The binder, an antibody Fv, covers a surface of bacterial V-type ATP synthase subunit F made of helices, a strand and nearby loops. This patch mixes aromatic and aliphatic side chains with charges of both signs.

Target: MKLAIIGERDFIWGFKGVGFSIFPVSDSSQVARALDAIGKGDYSLVYITETFAKAFLEKIDEVSKMAKVDITIIPGIQEKKLGLEKLRKIAIRAVGADIFSESQGVG

Starting binder: VH: QVQLVQSGAEVKKPGASVKVSCKVSGYLSTRSIIHWVRQAPGKGLEWMGGFVRIYGQAIYAQKFQGRVTMTEDTSTDTAYMELSSLRSEDTAVYYCATDPYKGPKTINFGPWGQGTLVTVSS VL: QSVVTQPPSVSAAPGQKVTISCSGSSSNIDYSGVSWYQQLPGTAPKLLIYDNNKRPSGIPDRFSGSKSGTSATLGITGLQTGDEADYYCGTDDYELQAYVFGGGTKLTVL

Every structure and outcome here is a computed prediction, and none comes from an assay. HC and LC mark the binder's heavy and light chains, each numbered sequentially, and residues without a chain label belong to the target. The parent sequence is the best design so far. At first it is the starting binder, which has no reliable pose, so its contacts are unknown.

## Variant 1

HC Y55->L in CDR-H2 and LC Y31->I in CDR-L1 would impair predicted recognition of the target. True?

Result: True, predicted recognition suffers. Trading two aromatic rings for aliphatic side chains leaves the pose unresolved.

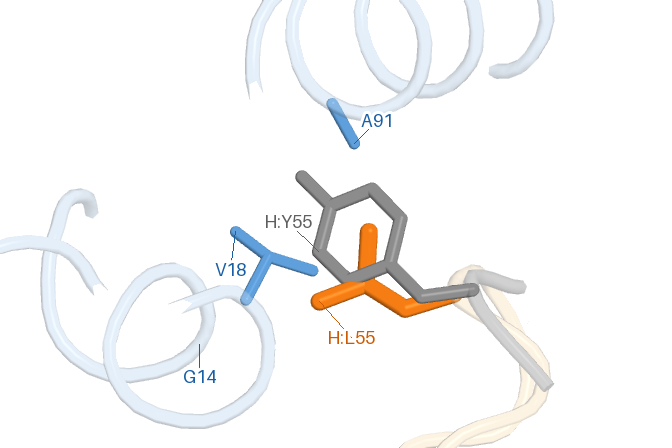
HC Y55->L near G14, V18 and A91, with the parent overlaid on the new pose; close-ups show old side chains gray, new ones orange and target residues blue. In every panel, a dashed line is a polar contact in that particular model; the discussion ignores those that don't recur across predictions.

## Variant 2

Do HC R31->L in CDR-H1 and HC K105->L in CDR-H3 strengthen or weaken the modelled complex?

Result: They weaken it. Two positive charges give way to hydrophobic side chains, but no dependable pose shows why that hurts.

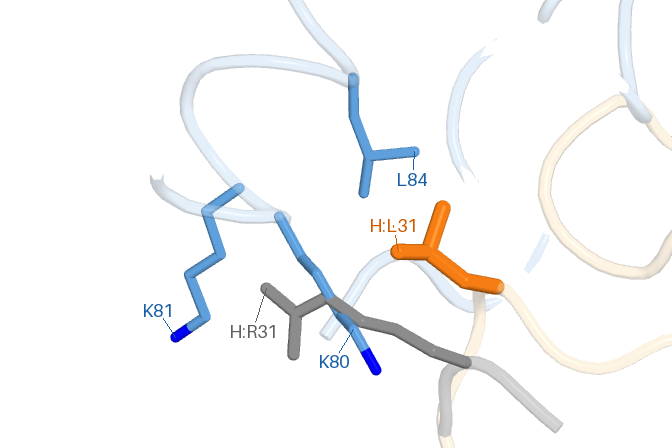
HC R31->L with K80, K81 and L84.

## Variant 3

Are HC Q57->T in CDR-H2, HC K105->L and LC Q97->D in CDR-L3 a predicted improvement over the parent sequence?

Result: No, they are a step backward. The binder becomes more negative, and its placement stays uncertain.

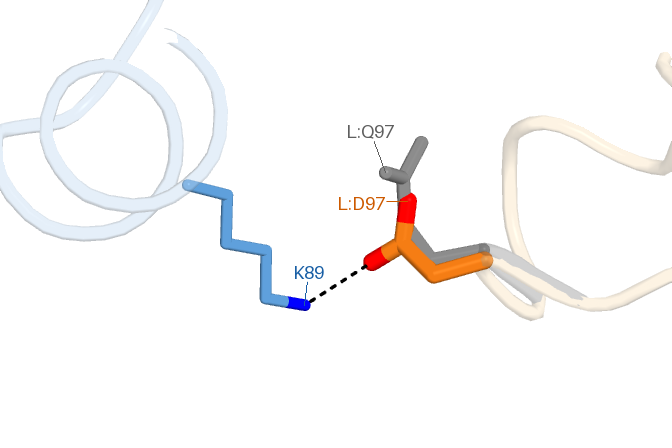
LC Q97->D with K89, the parent overlaid on the new pose.

## Variant 4

Do HC R31->Y and LC Y31->N help or harm predicted binding?

Result: They harm it. CDR-H1 gains a ring and CDR-L1 loses one, with no trustworthy contacts to interpret.

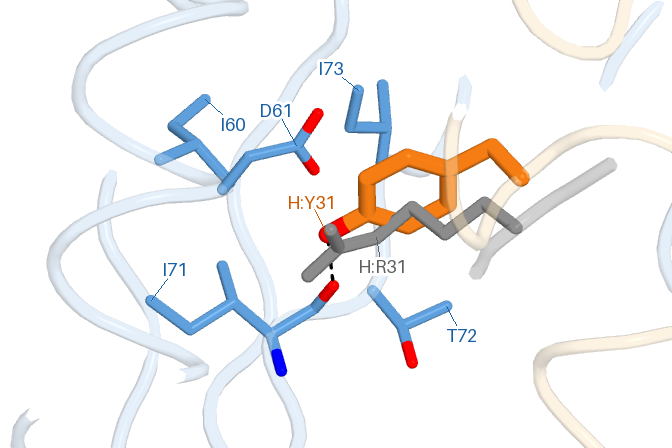
HC R31->Y with I60, D61 and I71 to I73, the parent overlaid on the new pose.

## Variant 5

HC I33->L in CDR-H1, HC P104->F in CDR-H3 and LC Y31->A would impair predicted recognition. True?

Result: True. Removing a proline may loosen CDR-H3, but without a settled pose that is a guess.

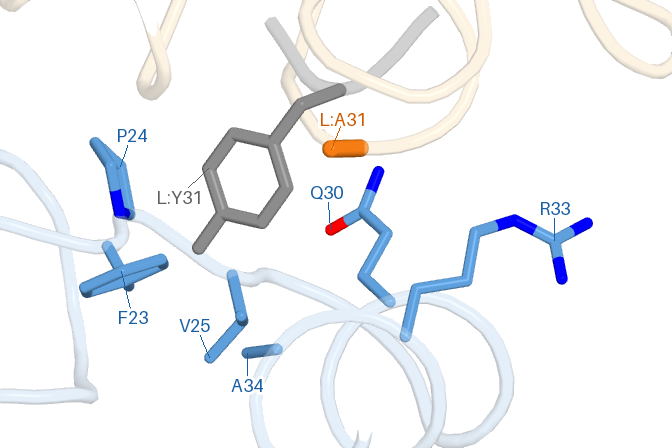
LC Y31->A with F23, P24, V25, Q30, R33 and A34.

## Variant 6

Do HC R31->H, HC I107->Y in CDR-H3 and LC A98->F in CDR-L3 strengthen or weaken the modelled complex?

Result: They weaken it. The added rings bring no clear way of docking.

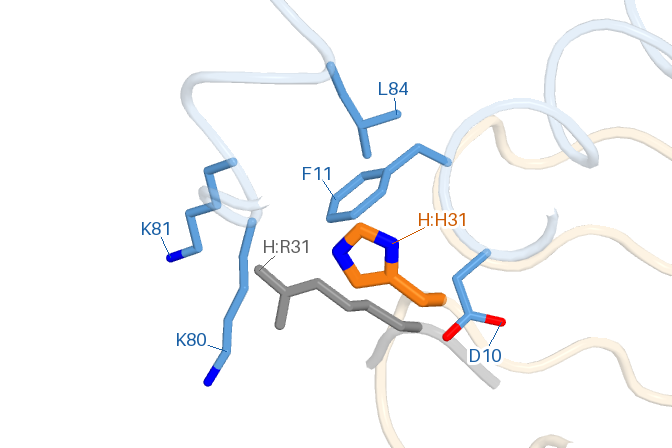
HC R31->H with D10, F11, K80, K81 and L84.

## Variant 7

Are HC T106->V in CDR-H3, LC Y31->G and LC Y94->W in CDR-L3 a predicted improvement?

Result: No, they are a setback. The model again cannot place the binder, so the cause is unclear.

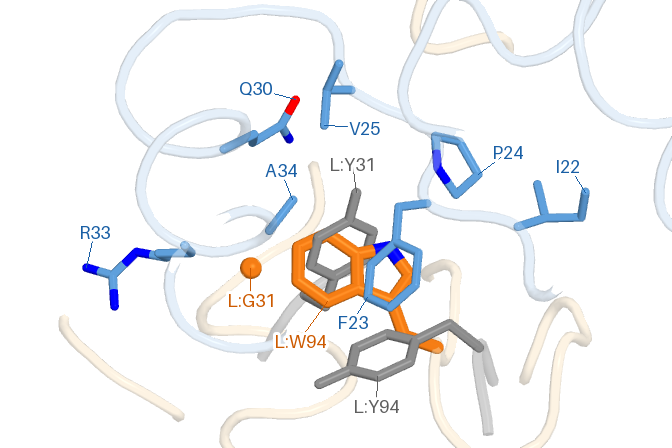
LC Y31->G and LC Y94->W with I22 to V25, Q30, R33 and A34.

## Variant 8

Do HC R31->Y and LC Y31->F together help or harm predicted binding?

Result: They harm it. The LC change removes only a hydroxyl, but its effect cannot be separated from its partner's, and the pose remains uncertain.

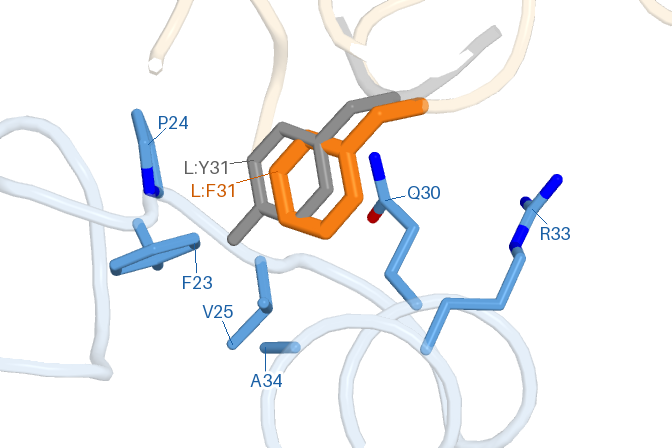
LC Y31->F with F23, P24, V25, Q30, R33 and A34.

## Variant 9

HC P100->E in CDR-H3 and LC Y94->S would impair predicted recognition. True?

Result: True. These more polar side chains yield no firm pose, and the starting binder remains the parent sequence.

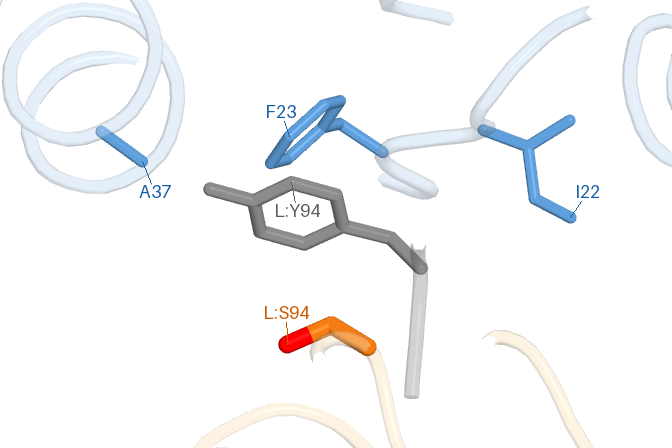
LC Y94->S with I22, F23 and A37.

## Variant 10

Do HC R31->P, HC T106->I and LC D92->F in CDR-L3 strengthen or weaken the modelled complex?

Result: They strengthen it greatly, and all three carry forward. A credible pose appears, with HC P31 resting against D10. HC I106 packs against P24 and hydrogen-bonds to R9 through its backbone, while LC F92 lies on I22 and P24. Replacing a charge with a ring probably suits this hydrophobic stretch of strand, although no single change can take the credit.

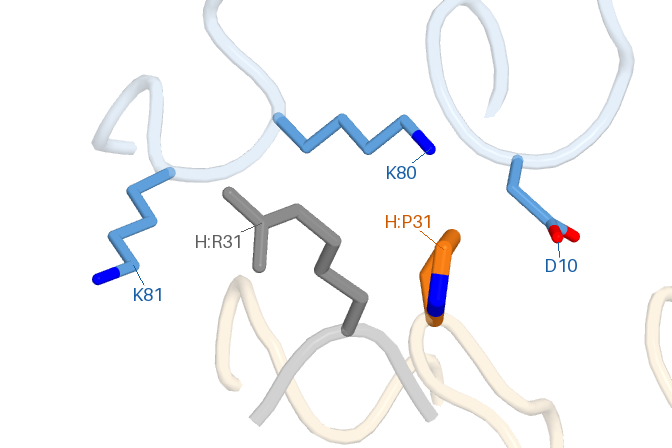
HC R31->P with D10, K80 and K81.

## Variant 11

HC G56 in CDR-H2 makes no lasting target contact. LC Y31 lies against F23, R33 and A34, hydrogen-bonding to the backbone of F23 and P24 and, through its own backbone, to R33. Are HC G56->P and LC Y31->F a predicted improvement?

Result: Yes, and both enter the parent sequence. LC F31 loses the hydroxyl's bonds but extends its packing to V25 and Q30, and its backbone now bonds to Q30. Contacts elsewhere rearrange too. A nonpolar ring may sit better between strand and helix. HC P56 still makes no lasting contact, though it may stiffen its loop.

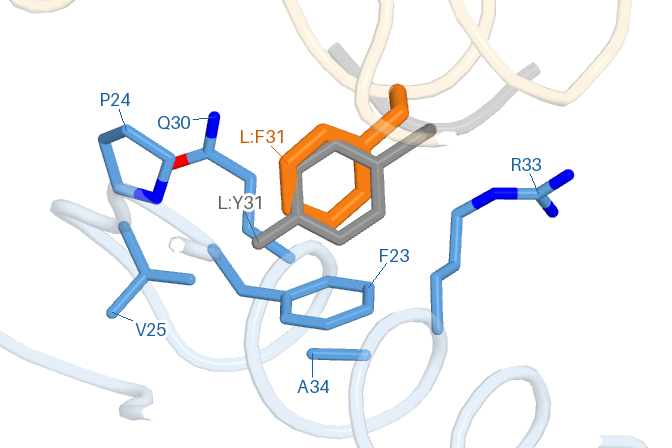
LC Y31->F with F23, P24, V25, Q30, R33 and A34.

## Variant 12

HC F51 in CDR-H2 has no consistent target contact, while LC Y94 packs against F23 and A37. Do HC F51->Y and LC Y94->N help or harm predicted binding?

Result: They harm it badly. LC N94 keeps F23 but loses A37, and HC Y51 gains nothing. The pose shifts, and the backbones of HC P104 and HC I106 lose their bonds to R9. A small amide probably covers this nonpolar patch poorly, though the HC change may contribute.

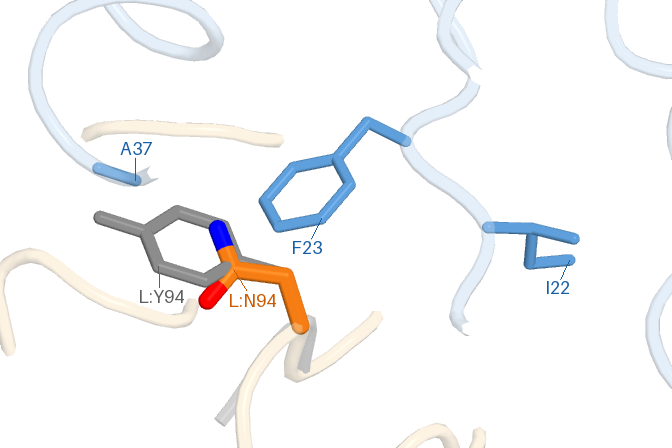
LC Y94->N with I22, F23 and A37.

## Variant 13

HC Y55 packs against F11, G14 and L84 and hydrogen-bonds to the F11 backbone. LC S32 in CDR-L1 only grazes Q30. HC Y55->R and LC S32->G would impair predicted recognition. True?

Result: Not true; predicted recognition improves, and both changes are kept. HC R55 reaches E79, packing against it and bonding to its backbone, while LC G32 still just brushes Q30. The binder moves, so that HC S32 hydrogen-bonds to R9 and D10 and HC I33 meets R9. This firmer hold on the helix may outweigh the losses, which include a salt bridge from HC K105 to D27.

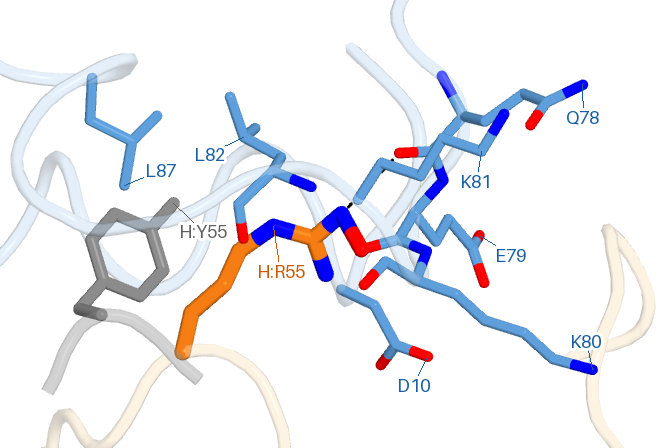
HC Y55->R with D10, Q78 to L82 and L87.

## Variant 14

HC I33 rests on R9 and W13, and HC I54 in CDR-H2 has no stable target contact. LC Q97 lies along K16, S21 and I22 and bonds to the I22 backbone. Do HC I33->S, HC I54->M and LC Q97->V strengthen or weaken the modelled complex?

Result: They weaken it sharply, and the pose becomes unreliable. Serine offers little surface to W13, and valine's side chain cannot hydrogen-bond to the strand. Either loss could be responsible.

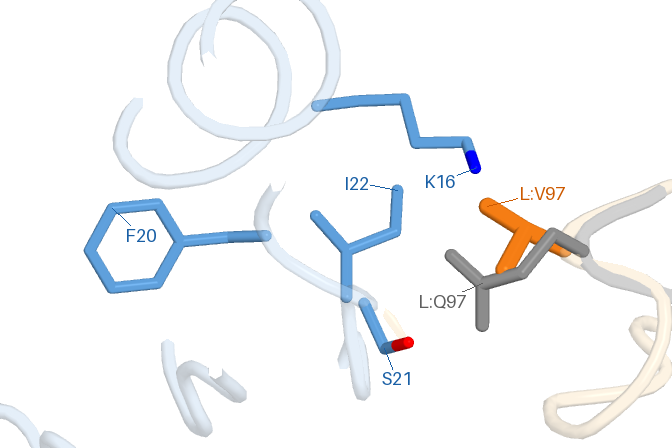
LC Q97->V with K16, F20, S21 and I22, the variant overlaid on the parent's pose.

## Variant 15

LC F31 now sits among F23, P24, V25 and A34, and LC Y94 covers F23 and A37. Are LC F31->W and LC Y94->D a predicted improvement?

Result: No, they are a large step backward, leaving no dependable pose. Tryptophan may be too bulky for its niche, and aspartate would put a charge on a hydrophobic patch. Both residues flank F23, and their effects cannot be separated.

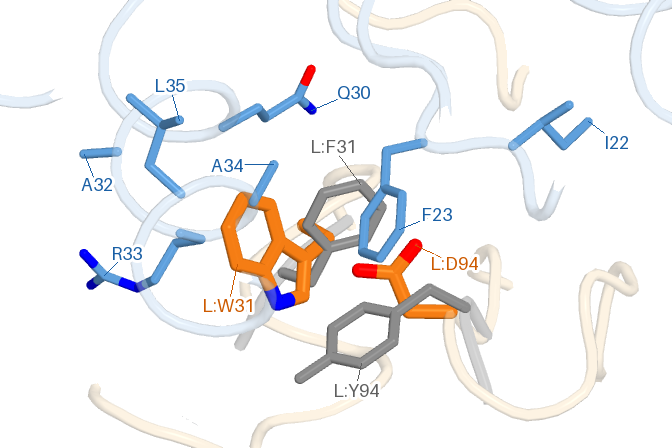
LC F31->W and LC Y94->D with I22, F23, Q30 and A32 to L35, the variant overlaid on the parent's pose.

## Variant 16

LC D51 in CDR-L2 lies close to the similarly charged D27, and LC Y94 contacts F23 and A37. Do LC D51->Q and LC Y94->F help or harm predicted binding?

Result: Neither, really, so the parent sequence stands. LC F94 keeps the same packing, suggesting that the hydroxyl is dispensable. LC Q51 replaces repulsion with hydrogen bonds to S26 and D27, but HC K105 moves near the positive R9, which may offset the benefit.

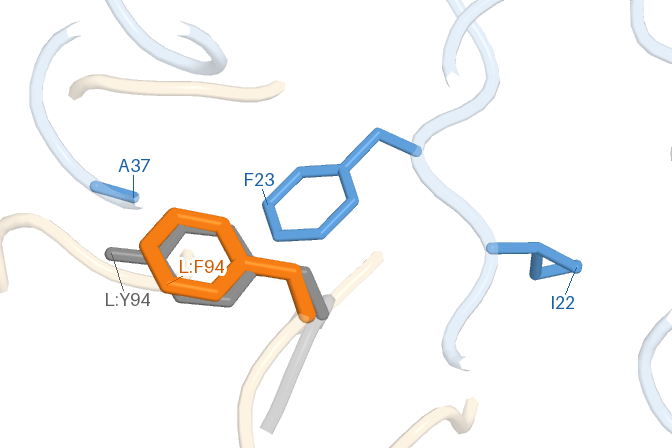
LC Y94->F with I22, F23 and A37.

## Variant 17

In CDR-H2, the HC G50 backbone bonds to W13 and HC R55 holds E79. HC I106 lightly touches R9, V25 and S26. HC G50->V, HC R55->K and HC I106->Y would impair predicted recognition. True?

Result: True. HC V50 packs against W13 without the hydrogen bond, and HC K55 leaves E79 to skim L84. HC Y106 bonds to R9 and D27 and meets Q30, but the pose shifts, pulling HC S32 off R9 and D10 and HC I33 off R9. The new contacts apparently cannot make up for those lost.

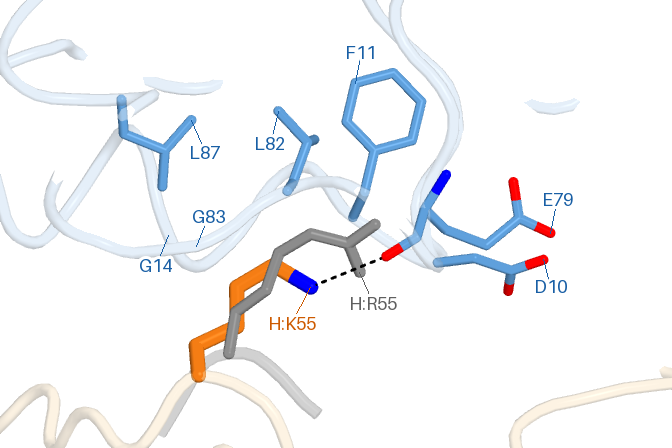
HC R55->K with D10, F11, G14, E79, L82, G83 and L87.

## Variant 18

HC S32 in CDR-H1 hydrogen-bonds to R9 and D10, and LC D30 in CDR-L1 packs against R33 and forms a salt bridge with it. Do HC S32->L and LC D30->S strengthen or weaken the modelled complex?

Result: They weaken it greatly. HC L32 finds no steady partner, and LC S30 makes only a backbone bond to R33. Losing polar anchors on both chains is the likely cause.

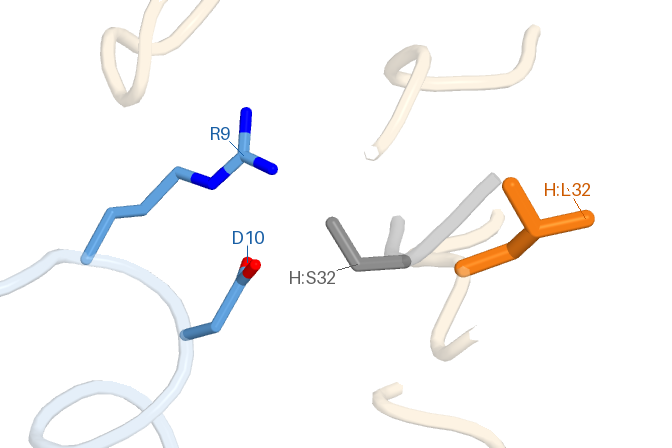
HC S32->L with R9 and D10.

## What this target wants

The best design is variant 13, predicted to bind far better than the start, with a confidently modelled interface. It carries HC R31->P, HC Y55->R, HC G56->P, HC T106->I, LC Y31->F, LC S32->G and LC D92->F.

Final binder: VH: QVQLVQSGAEVKKPGASVKVSCKVSGYLSTPSIIHWVRQAPGKGLEWMGGFVRIRPQAIYAQKFQGRVTMTEDTSTDTAYMELSSLRSEDTAVYYCATDPYKGPKIINFGPWGQGTLVTVSS VL: QSVVTQPPSVSAAPGQKVTISCSGSSSNIDFGGVSWYQQLPGTAPKLLIYDNNKRPSGIPDRFSGSKSGTSATLGITGLQTGDEADYYCGTFDYELQAYVFGGGTKLTVL

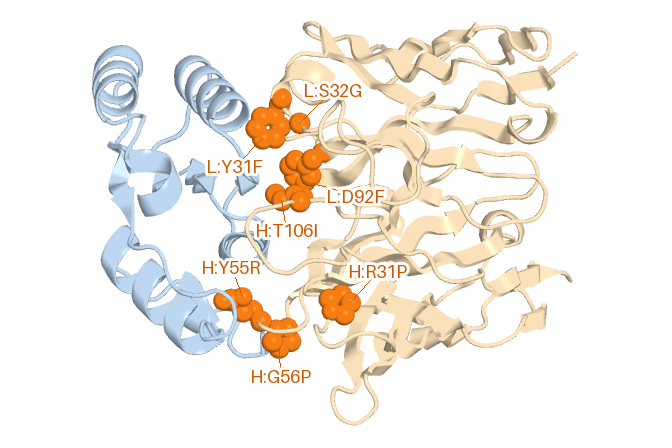
The final complex, with the target pale blue, the binder pale orange and side chains that differ from the start as orange spheres.

The predictions favor two hydrophobic contact areas edged by polar bonds. W13 is enclosed by HC I33, HC H35, HC W47, HC V52 and HC I59, with glycine at HC 50 offering a backbone bond. The stretch from I22 to V25, together with A34 and A37, suits aromatic rings: phenylalanine at LC 31 and LC 92, and tyrosine or phenylalanine at LC 94.

Around these areas, the models favor a small hydroxyl at HC 32 for R9 and D10, and acids at HC 99 and LC 30 for R9 and R33. Arginine at HC 55 reaches the E79 backbone, and glutamine at LC 97 bonds to the I22 backbone.

Because changes came in groups, the cautions are inferences. The predictions disfavor small polar or charged residues at LC 94, extra bulk at LC 31 or HC 50, and removal of the polar anchors or of the packing around W13.